Mutating an antibody Fv against a bacterial DUF2000 protein

The target was a bacterial DUF2000 domain-containing protein, or possibly one domain of it: MYNENNEFLTVLSEVPTRCTIIMNSSLSGGLLANAIAVIALTAGRRHPVLLGEPLIDASGEAHPGLIPTGIPMLCTTQDDLQALRKAALEKGCDVIDFPVEGQKTKNYEEFLAITKDIPSEDMNYLGIALVGAKNKISKLTGKCEMIK

The starting binder was an Fv with heavy (HC) and light (LC) variable domains: VH: DVQLQESGPSLVKPSQTLSLTCSVTGDSITRVRRSWIRKFPGNRLEYMGFVDFAGNVNYNPSLKSRISITRDTSKNQYYLDLNSVTTEDTATYYCANGDFDYWGQGTLVTVSA VL: DIVLTQSPATLSVTPGNSVSLSCRASQSVQAKLHWYQQKSHESPRLLIKYTSTLESGIPSRFSGSGSGTDFTLSINSVETEDFGMYFCQQLGYLPLTFGGGTKLEIK

This is the structural model for those sequences.
């Protein structure tokens, strides 16, 4: 049973079968790794159905379930990230986005405050995750490169 | 082809429970969310609630104490129960997919003494 | 609840002319806005999903645009079969909500 109507609707019309993360190609190293982890955490919270069943070992101990399909990790340019986000929303995917201001501020309160001053059309992103049907996401991301 | 069809009584007395069935053919009811919508006289549409692919429900808060949506996956049907109806519940009732790409034909339910 | 305000309530048009129908949301729903047509004694018919994606089988004279709070359904060269009611619906927040409708009628 759904409990809250205060947040943006995260339940898709059909079962999501893909979570793909696309990062700004300007990021590298620890900043890239951290941004991916932040985005993935939010995606997992919004879409717990992505996780598989617990892994049961030979002793009968249950280990937490993981995402069975993995998470493809791609990169592209800032302009392409904005266009991809718009296209994904118009295809009915969920988009988890990480605005660049998150790495420019010292705490979440500052992050919230600075974000209030930025119109949606002016947002720049460190990266995004797309959650939805595999075929839709594969088509949307076909021109993106893999993170090396 | 996917088809949805509402069935149930066309007349219900005040204070009774309105019960409707949506029969789905050409698709499994667990593939997508399954919704109930009604249209009042005067062209006002109201989302009533849904049951999602995992069996979880959401209800419009305006109906929460009176509404129940359930399903029977073996019959490929889902159901609407609306308790304690009044004349203000007179409407055409529709079942629809989660994408709202397929709707039933609608069934007019009149609540009258 | 998210309020969707459709304008105008009634729009009179001569066939062959083009029209635009407005839907304004009380807060941003991103791109999660659908458009429907409903003719007398028929079920709603999905025209546009997620702001701008044309549903299969819908004539290309229909198009959708907008984002956030302001959305437009456009009909190029209105045909006689296009007259009827048009509704917008947001899917960004629960409960899902519909606009009050625009009646498209012959001038």
């Amino acid at each position: 049973m759904y409990n809250e109507n205060n947040e943006f609707l995260t339940v898709l019309s059909e079962v999501p079968t893909r979570c793909t993360i696309i990062m700004n190609s300007s990021l590298s190293g620890g900043l890239l790794a951290n941004a991916i982890a932040v985005i993935a955490l939010t995606a997992g919270r919004r879409h717990p159905v992505l996780l598989g069943e617990p892994l049961i070992d030979a002793s009968g101990e249950a280990h937490p379930g993981l995402i069975p399909t993995g998470i493809p990790m791609l990169c592209t340019t800032q302009d392409d990230l904005q266009a991809l986000r718009k296209a994904a929303l118009e295809k009915g995917c969920d988009v988890i986005d990480f605005p660049v201001e998150g790495q420019k501020t010292k705490n979440y309160e500052e992050f919230l405050a600075i974000t209030k001053d930025i119109p949606s059309e002016d947002m720049n992103y460190l990266g995004i995750a797309l959650v939805g049907a595999k075929n839709k996401i594969s088509k949307l991301t076909g021109k993106c490169e893999m993170i090396k | 082809d996917v088809q949805l069809q509402e069935s149930g009584p066309s007349l219900v007395k005040p204070s009774q429970t309105l019960s409707l069935t949506c029969s789905v053919t050409g698709d499994s009811i667990t593939r997508v969310r399954r919704s109930w919508i009604r249209k009042f006289p005067g062209n006002r549409l109201e989302y009533m609630g849904f049951v999602d692919f995992a069996g979880n429900v959401n209800y419009n808060p305006s109906l929460k104490s009176r509404i129940s949506i359930t399903r029977d996956t073996s019959k490929n049907q889902y159901y609407l129960d609306l308790n304690s109806v009044t004349t203000e519940d007179t409407a055409t009732y529709y079942c629809a997919n989660g994408d709202f790409d397929y709707w039933g034909q609608g069934t007019l339910v009149t609540v009258s003494a | 609840d998210i309020v969707l305000t459709q304008s105008p309530a009634t729009l009179s048009v001569t066939p062959g002319n083009s029209v635009s129908l407005s839907c304004r949301a009380s807060q941003s729903v991103q791109a999660k806005l659908h458009w429907y047509q409903q003719k007398s004694h028929e079920s709603p018919r999905l025209l546009i999903k997620y702001t701008s994606t044309l549903e299969s089988g819908i004539p290309s004279r229909f198009s959708g645009s907008g984002s956030g709070t302001d959305f437009t359904l456009s009909i190029n060269s209105v045909e006689t079969e296009d007259f009827g009611m048009y509704f917008c619906q947001q899917l960004g927040y629960l409960p899902l909500t519909f606009g009050g409708g625009t009646k498209l009628e012959i001038k």

Each chain is numbered sequentially, and residues without an HC or LC prefix belong to the target. All structures and binding outcomes here came from computation, and none was measured.

The site combined the target's N-terminal loop with the end of a helix. The HC lay against Tyr2 and the stretch from Val11 to Val15. The LC covered the loop around Phe8 and Leu9, along with helical Leu89, Glu90 and Lys91. Each candidate was made from, and compared with, the best design so far, called the reference.

Candidate 1 changed HC aspartate 99 to glutamate, LC valine 29 to phenylalanine and LC leucine 96 to tyrosine. With these mutations, predicted affinity fell sharply. In CDR-H3, HC Asp99 had hydrogen-bonded to Ser13, whereas LC Val29 had no stable target contact and LC Leu96 only grazed Leu9. The candidate yielded no reliable bound structure. All the new side chains were larger, so crowding was plausible, but none could be blamed individually.

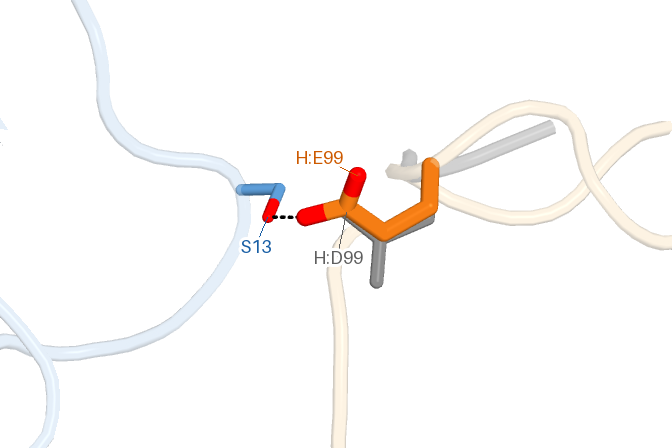
HC aspartate 99 to glutamate beside Ser13, with the old side chain gray, the new one orange and the target blue. In every panel, a dashed line is a polar contact in that particular model; the text goes by what most predictions agree on, which may be fewer bonds.

Candidate 2 changed HC arginine 31 to leucine in CDR-H1. This mutation left the modelled interaction about as strong as before, and the reference stood. The arginine's salt bridge to Glu14 gave way to faint contact with Glu14 and Val15, and HC Val32 stopped packing against Ser13. The salt bridge apparently contributed little, as often happens when water competes for the charges.

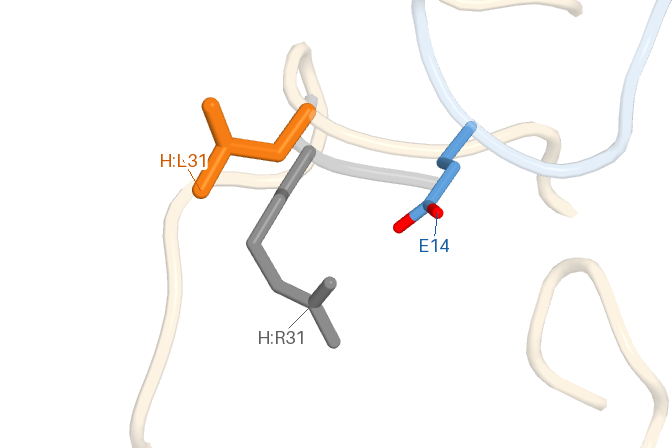
HC arginine 31 to leucine, shown with Glu14.

Candidate 3 changed LC proline 95 to asparagine, and computed binding went far down. The proline had no persistent target contact, and the mutant could not be placed reliably, so contacts did not explain the loss. Proline restricts the backbone, and here it may have shaped CDR-L3 so that its neighbors could reach the target.

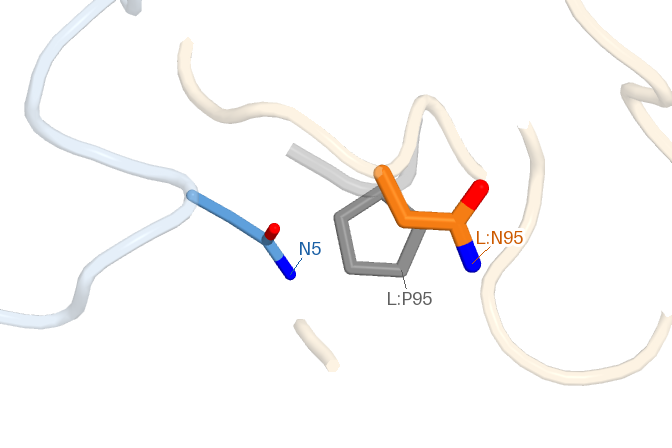
LC proline 95 to asparagine, shown with Asn5.

Candidate 4 changed HC valine 32 to lysine and HC phenylalanine 53 to tyrosine. Its predicted affinity rose, and it became the reference. In CDR-H2, the phenylalanine had rested on Glu14 and Val15. The tyrosine extended that packing to Val11, Leu12, Pro16 and Val49 and hydrogen-bonded to the Leu12 backbone, while HC Asp52 gained contact with Val11. HC Lys32 packed against Glu14, where the valine had also met Ser13. A ring with a hydroxyl seemed suited to this largely nonpolar patch with accessible backbone, although the mutations were not tested separately.

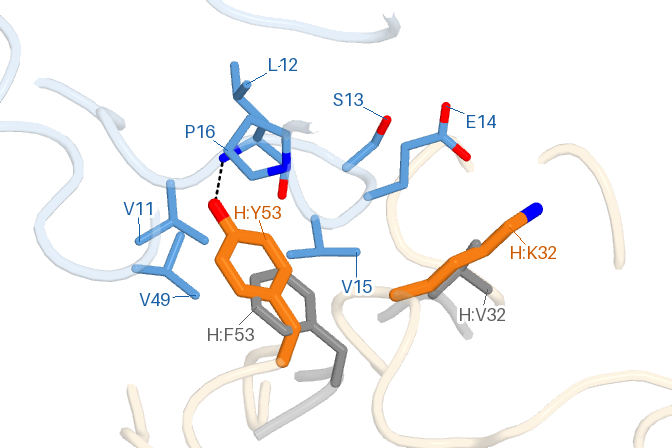
HC phenylalanine 53 to tyrosine and HC valine 32 to lysine, with Val11 through Pro16 and Val49.

Candidate 5 changed LC lysine 32 to arginine in CDR-L1. This strengthened the modelled interaction and was carried forward. The lysine had only brushed Leu9 and Leu89. The arginine packed against Phe8 and hydrogen-bonded to the Leu9 backbone, though LC Ala31 lost its contact with Glu90. Since the charge was unchanged, the gain probably came from the flat guanidinium group, which can lie against a ring while donating hydrogen bonds.

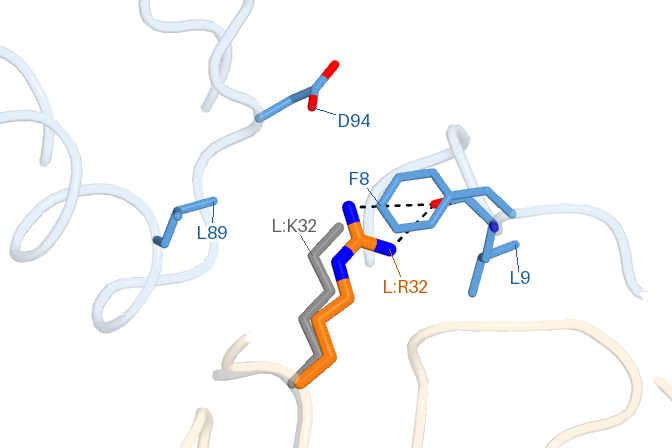
LC lysine 32 to arginine, with Phe8, Leu9, Leu89 and Asp94.

Candidate 6 changed HC lysine 32 to isoleucine, LC arginine 32 to leucine and LC leucine 94 to isoleucine. Predicted binding dropped steeply, and no dependable complex emerged. The lysine had lain against Glu14, and the arginine had engaged Phe8 and Leu9. LC Leu94, in CDR-L3, had packed against Tyr2 and Leu9 and made a backbone hydrogen bond with Glu7. Leucine could not reproduce the arginine's side-chain hydrogen bond, but the other mutations may also have mattered.

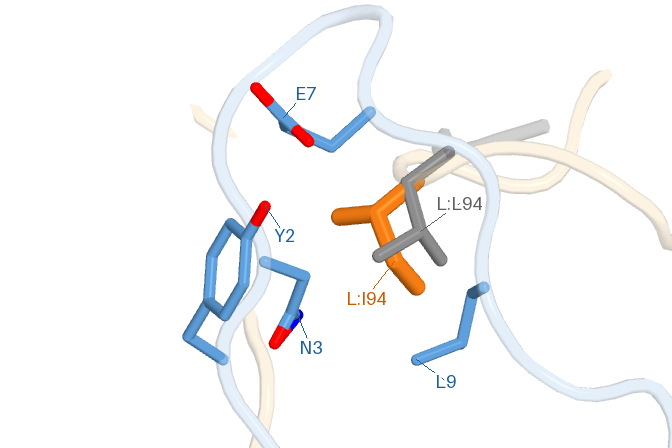
LC leucine 94 to isoleucine, with Tyr2, Asn3, Glu7 and Leu9.

Candidate 7 changed HC arginine 33 to tyrosine, HC tyrosine 53 to leucine and LC threonine 53 to valine. Its expected affinity was much lower, and its placement was uncertain. The arginine had hydrogen-bonded to the backbone from Val11 to Ser13, the tyrosine to that of Leu12, and the threonine, in CDR-L2, to that of Glu90. Neither leucine nor valine has a hydroxyl to continue such bonding, which offered one possible explanation.

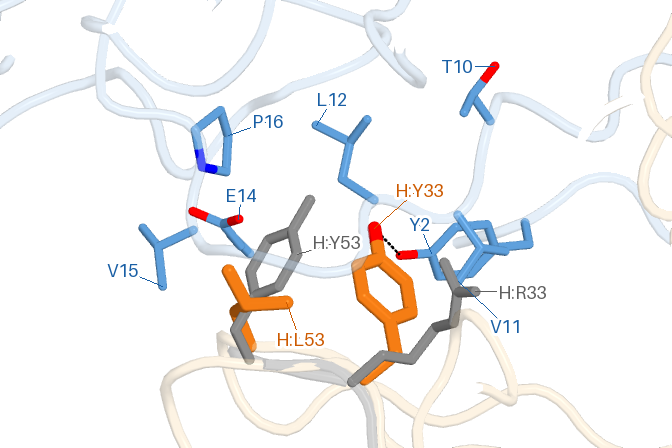
HC tyrosine 53 to leucine and HC arginine 33 to tyrosine, with Tyr2, Thr10 through Leu12 and Glu14 through Pro16.

Candidate 8 changed HC glycine 98 to aspartate, which weakened the modelled interaction. The glycine had lightly touched Ser13, and the aspartate made no lasting target contact. So small a contact change explained little, though a second acid beside HC Asp99 might have disturbed CDR-H3.

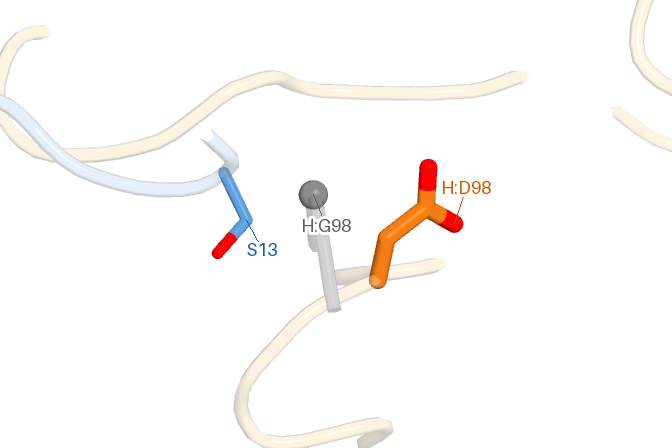
HC glycine 98 to aspartate, shown with Ser13.

Candidate 9 changed HC arginine 31 to leucine, HC arginine 33 to leucine and HC asparagine 58 to glycine. Computed binding went up, making this the reference. HC Leu31 gave up the Glu14 salt bridge but kept a backbone hydrogen bond with Val15. HC Leu33 retained its backbone bond and packing with Ser13, and traded the arginine's bonds to Val11 and Leu12 for packing against Val11.

HC Gly58 scarcely reached Tyr2, on which the asparagine had rested. However, HC Asp52 now packed against Tyr2, while HC Val57 bonded to it backbone to backbone and packed against Met1. HC Phe50 lost contact with Leu9, and LC Leu94 lost its bond to Glu7. Glycine may have let the target's N-terminus settle against CDR-H2, and leucine suited nonpolar Val11. HC Leu31 alone had been neutral earlier, but credit within this combination could not be assigned.

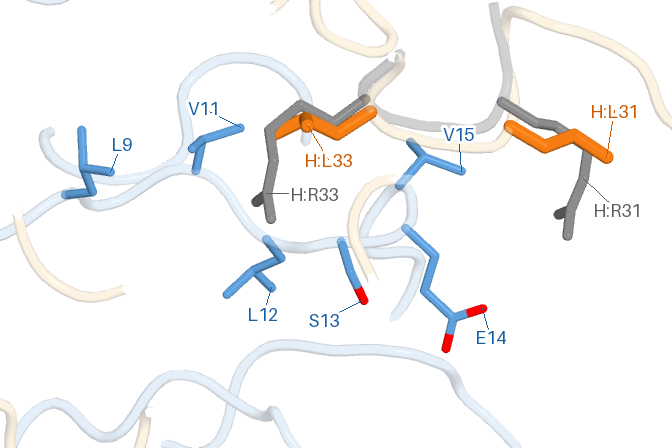
HC arginine 33 to leucine and HC arginine 31 to leucine, with Leu9 and Val11 through Val15.

Candidate 10 changed HC leucine 31 to arginine, HC tyrosine 53 to tryptophan and HC glycine 58 to aspartate. Predicted affinity fell a long way. The arginine only skimmed Glu14 and Val15, without the backbone bond or a restored salt bridge. The tryptophan kept much of the tyrosine's packing but lost Val49 and the bond to Leu12, and the aspartate packed against Tyr2. HC Lys32 also left Glu14, HC Asp52 left Val11, and HC Asp99 lost its bond to Ser13. The bulkier residues may together have displaced the target loop.

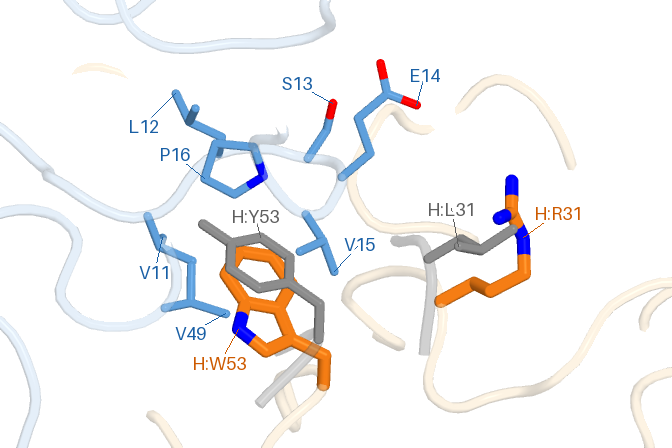
HC tyrosine 53 to tryptophan and HC leucine 31 to arginine, with Val11 through Pro16 and Val49.

Candidate 11 changed HC tyrosine 53 to valine and LC leucine 94 to tyrosine. The pair greatly weakened the modelled interaction and left no credible bound arrangement. Valine was probably too short to span the patch from Val11 to Val49 and could not bond to Leu12 through its side chain. The new tyrosine might also have crowded Leu9, where the leucine had packed.

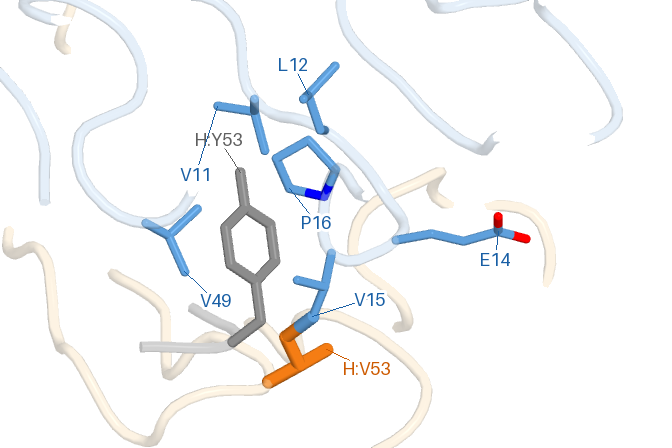
HC tyrosine 53 to valine, with Val11, Leu12, Glu14 through Pro16 and Val49.

Candidate 12 changed HC aspartate 99 to threonine, LC threonine 53 to lysine and LC leucine 94 to tryptophan. Computed binding went sharply down, again without a trustworthy complex. The original residues had bonded to Ser13, bonded to the Glu90 backbone and packed against Leu9, respectively. Disturbing these separate anchors together obscured which mattered most.

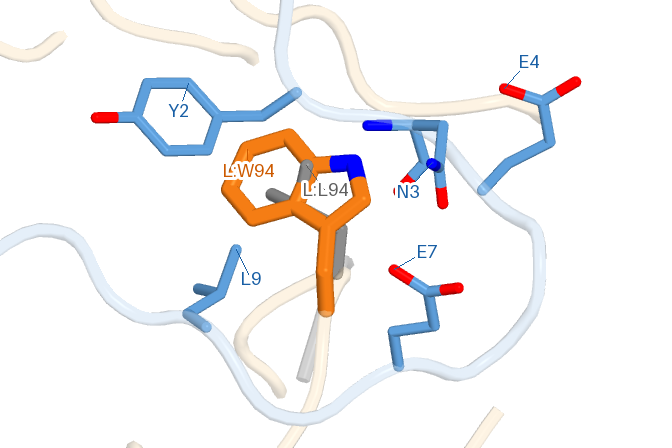
LC leucine 94 to tryptophan, with the variant laid onto the earlier design's pose beside Tyr2 through Glu4, Glu7 and Leu9.

Candidate 13 changed HC leucine 31 to arginine and LC leucine 94 to alanine. Its predicted affinity was far below the reference's. The arginine lost the Val15 backbone bond and only grazed Ser13 through Val15, while the alanine met Asn6 instead of Leu9. LC Arg32 gained a bond to the Cys93 backbone, but HC Asp52 left Tyr2, and HC Tyr53 lost both its packing and its bond with Leu12. These scattered changes suggested a shifted binding position, which either mutation could have caused.

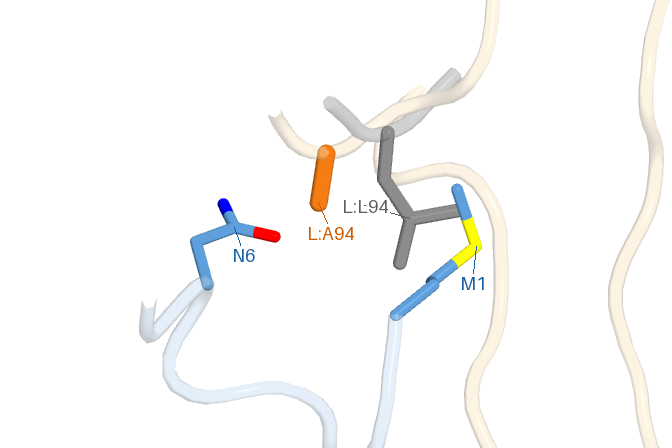
LC leucine 94 to alanine, with the old binder laid onto the new pose beside Met1 and Asn6.

Candidate 14 changed LC glycine 92 to threonine in CDR-L3, which severely weakened the modelled interaction. The threonine kept the backbone bond with Leu9 and added packing against Phe8, and HC Leu33 gained contact with Leu12. Yet HC Asp52 left Val11, HC Tyr53 stopped packing against Leu12, and HC Asp99 lost its bond to Ser13. Like charges also approached each other, HC Asp99 nearing Glu14 and LC Arg32 nearing Arg46. Making room for a side chain here seemed to misalign the rest of the interface.

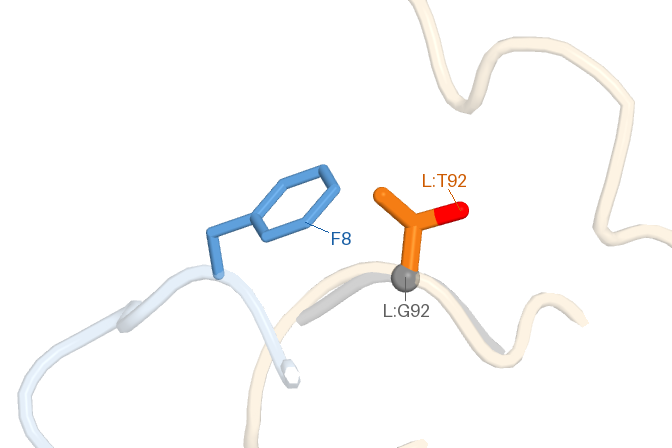
LC glycine 92 to threonine, shown with Phe8.

Candidate 9 was the best design overall, with a confidently modelled interface and much stronger predicted binding than the start. It carried HC Leu31, HC Lys32, HC Leu33, HC Tyr53, HC Gly58 and LC Arg32.

Its sequences were: VH: DVQLQESGPSLVKPSQTLSLTCSVTGDSITLKLRSWIRKFPGNRLEYMGFVDYAGNVGYNPSLKSRISITRDTSKNQYYLDLNSVTTEDTATYYCANGDFDYWGQGTLVTVSA VL: DIVLTQSPATLSVTPGNSVSLSCRASQSVQARLHWYQQKSHESPRLLIKYTSTLESGIPSRFSGSGSGTDFTLSINSVETEDFGMYFCQQLGYLPLTFGGGTKLEIK

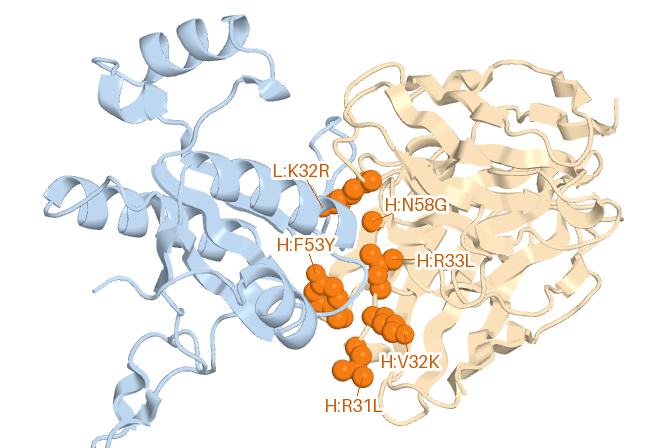
The final complex, with the target pale blue, the binder pale orange and side chains that differ from the start as orange spheres.

The predictions favored a binder that followed the target's N-terminal loop, hydrogen-bonding to its backbone and covering its nonpolar side chains. The clearest single-mutation evidence supported arginine at LC 32, against Phe8 and Leu9, along with small glycines at LC 92 and HC 98 and a loop-shaping proline at LC 95. Evidence from combinations favored a hydroxyl-bearing ring at HC Tyr53, lysine at HC 32 beside Glu14, leucines at HC 31 and HC 33, and glycine at HC 58 near Tyr2. It also supported keeping the short polar HC Asp99 and LC Thr53 for bonds to Ser13 and Glu90, and LC Leu94 for packing against Leu9, although none was tested alone. The models gave little reason to pursue the salt bridge from HC 31 to Glu14, and they disfavored filling LC 92 or HC 98, bringing like charges together, or gaining a local contact at the cost of the loop's overall fit.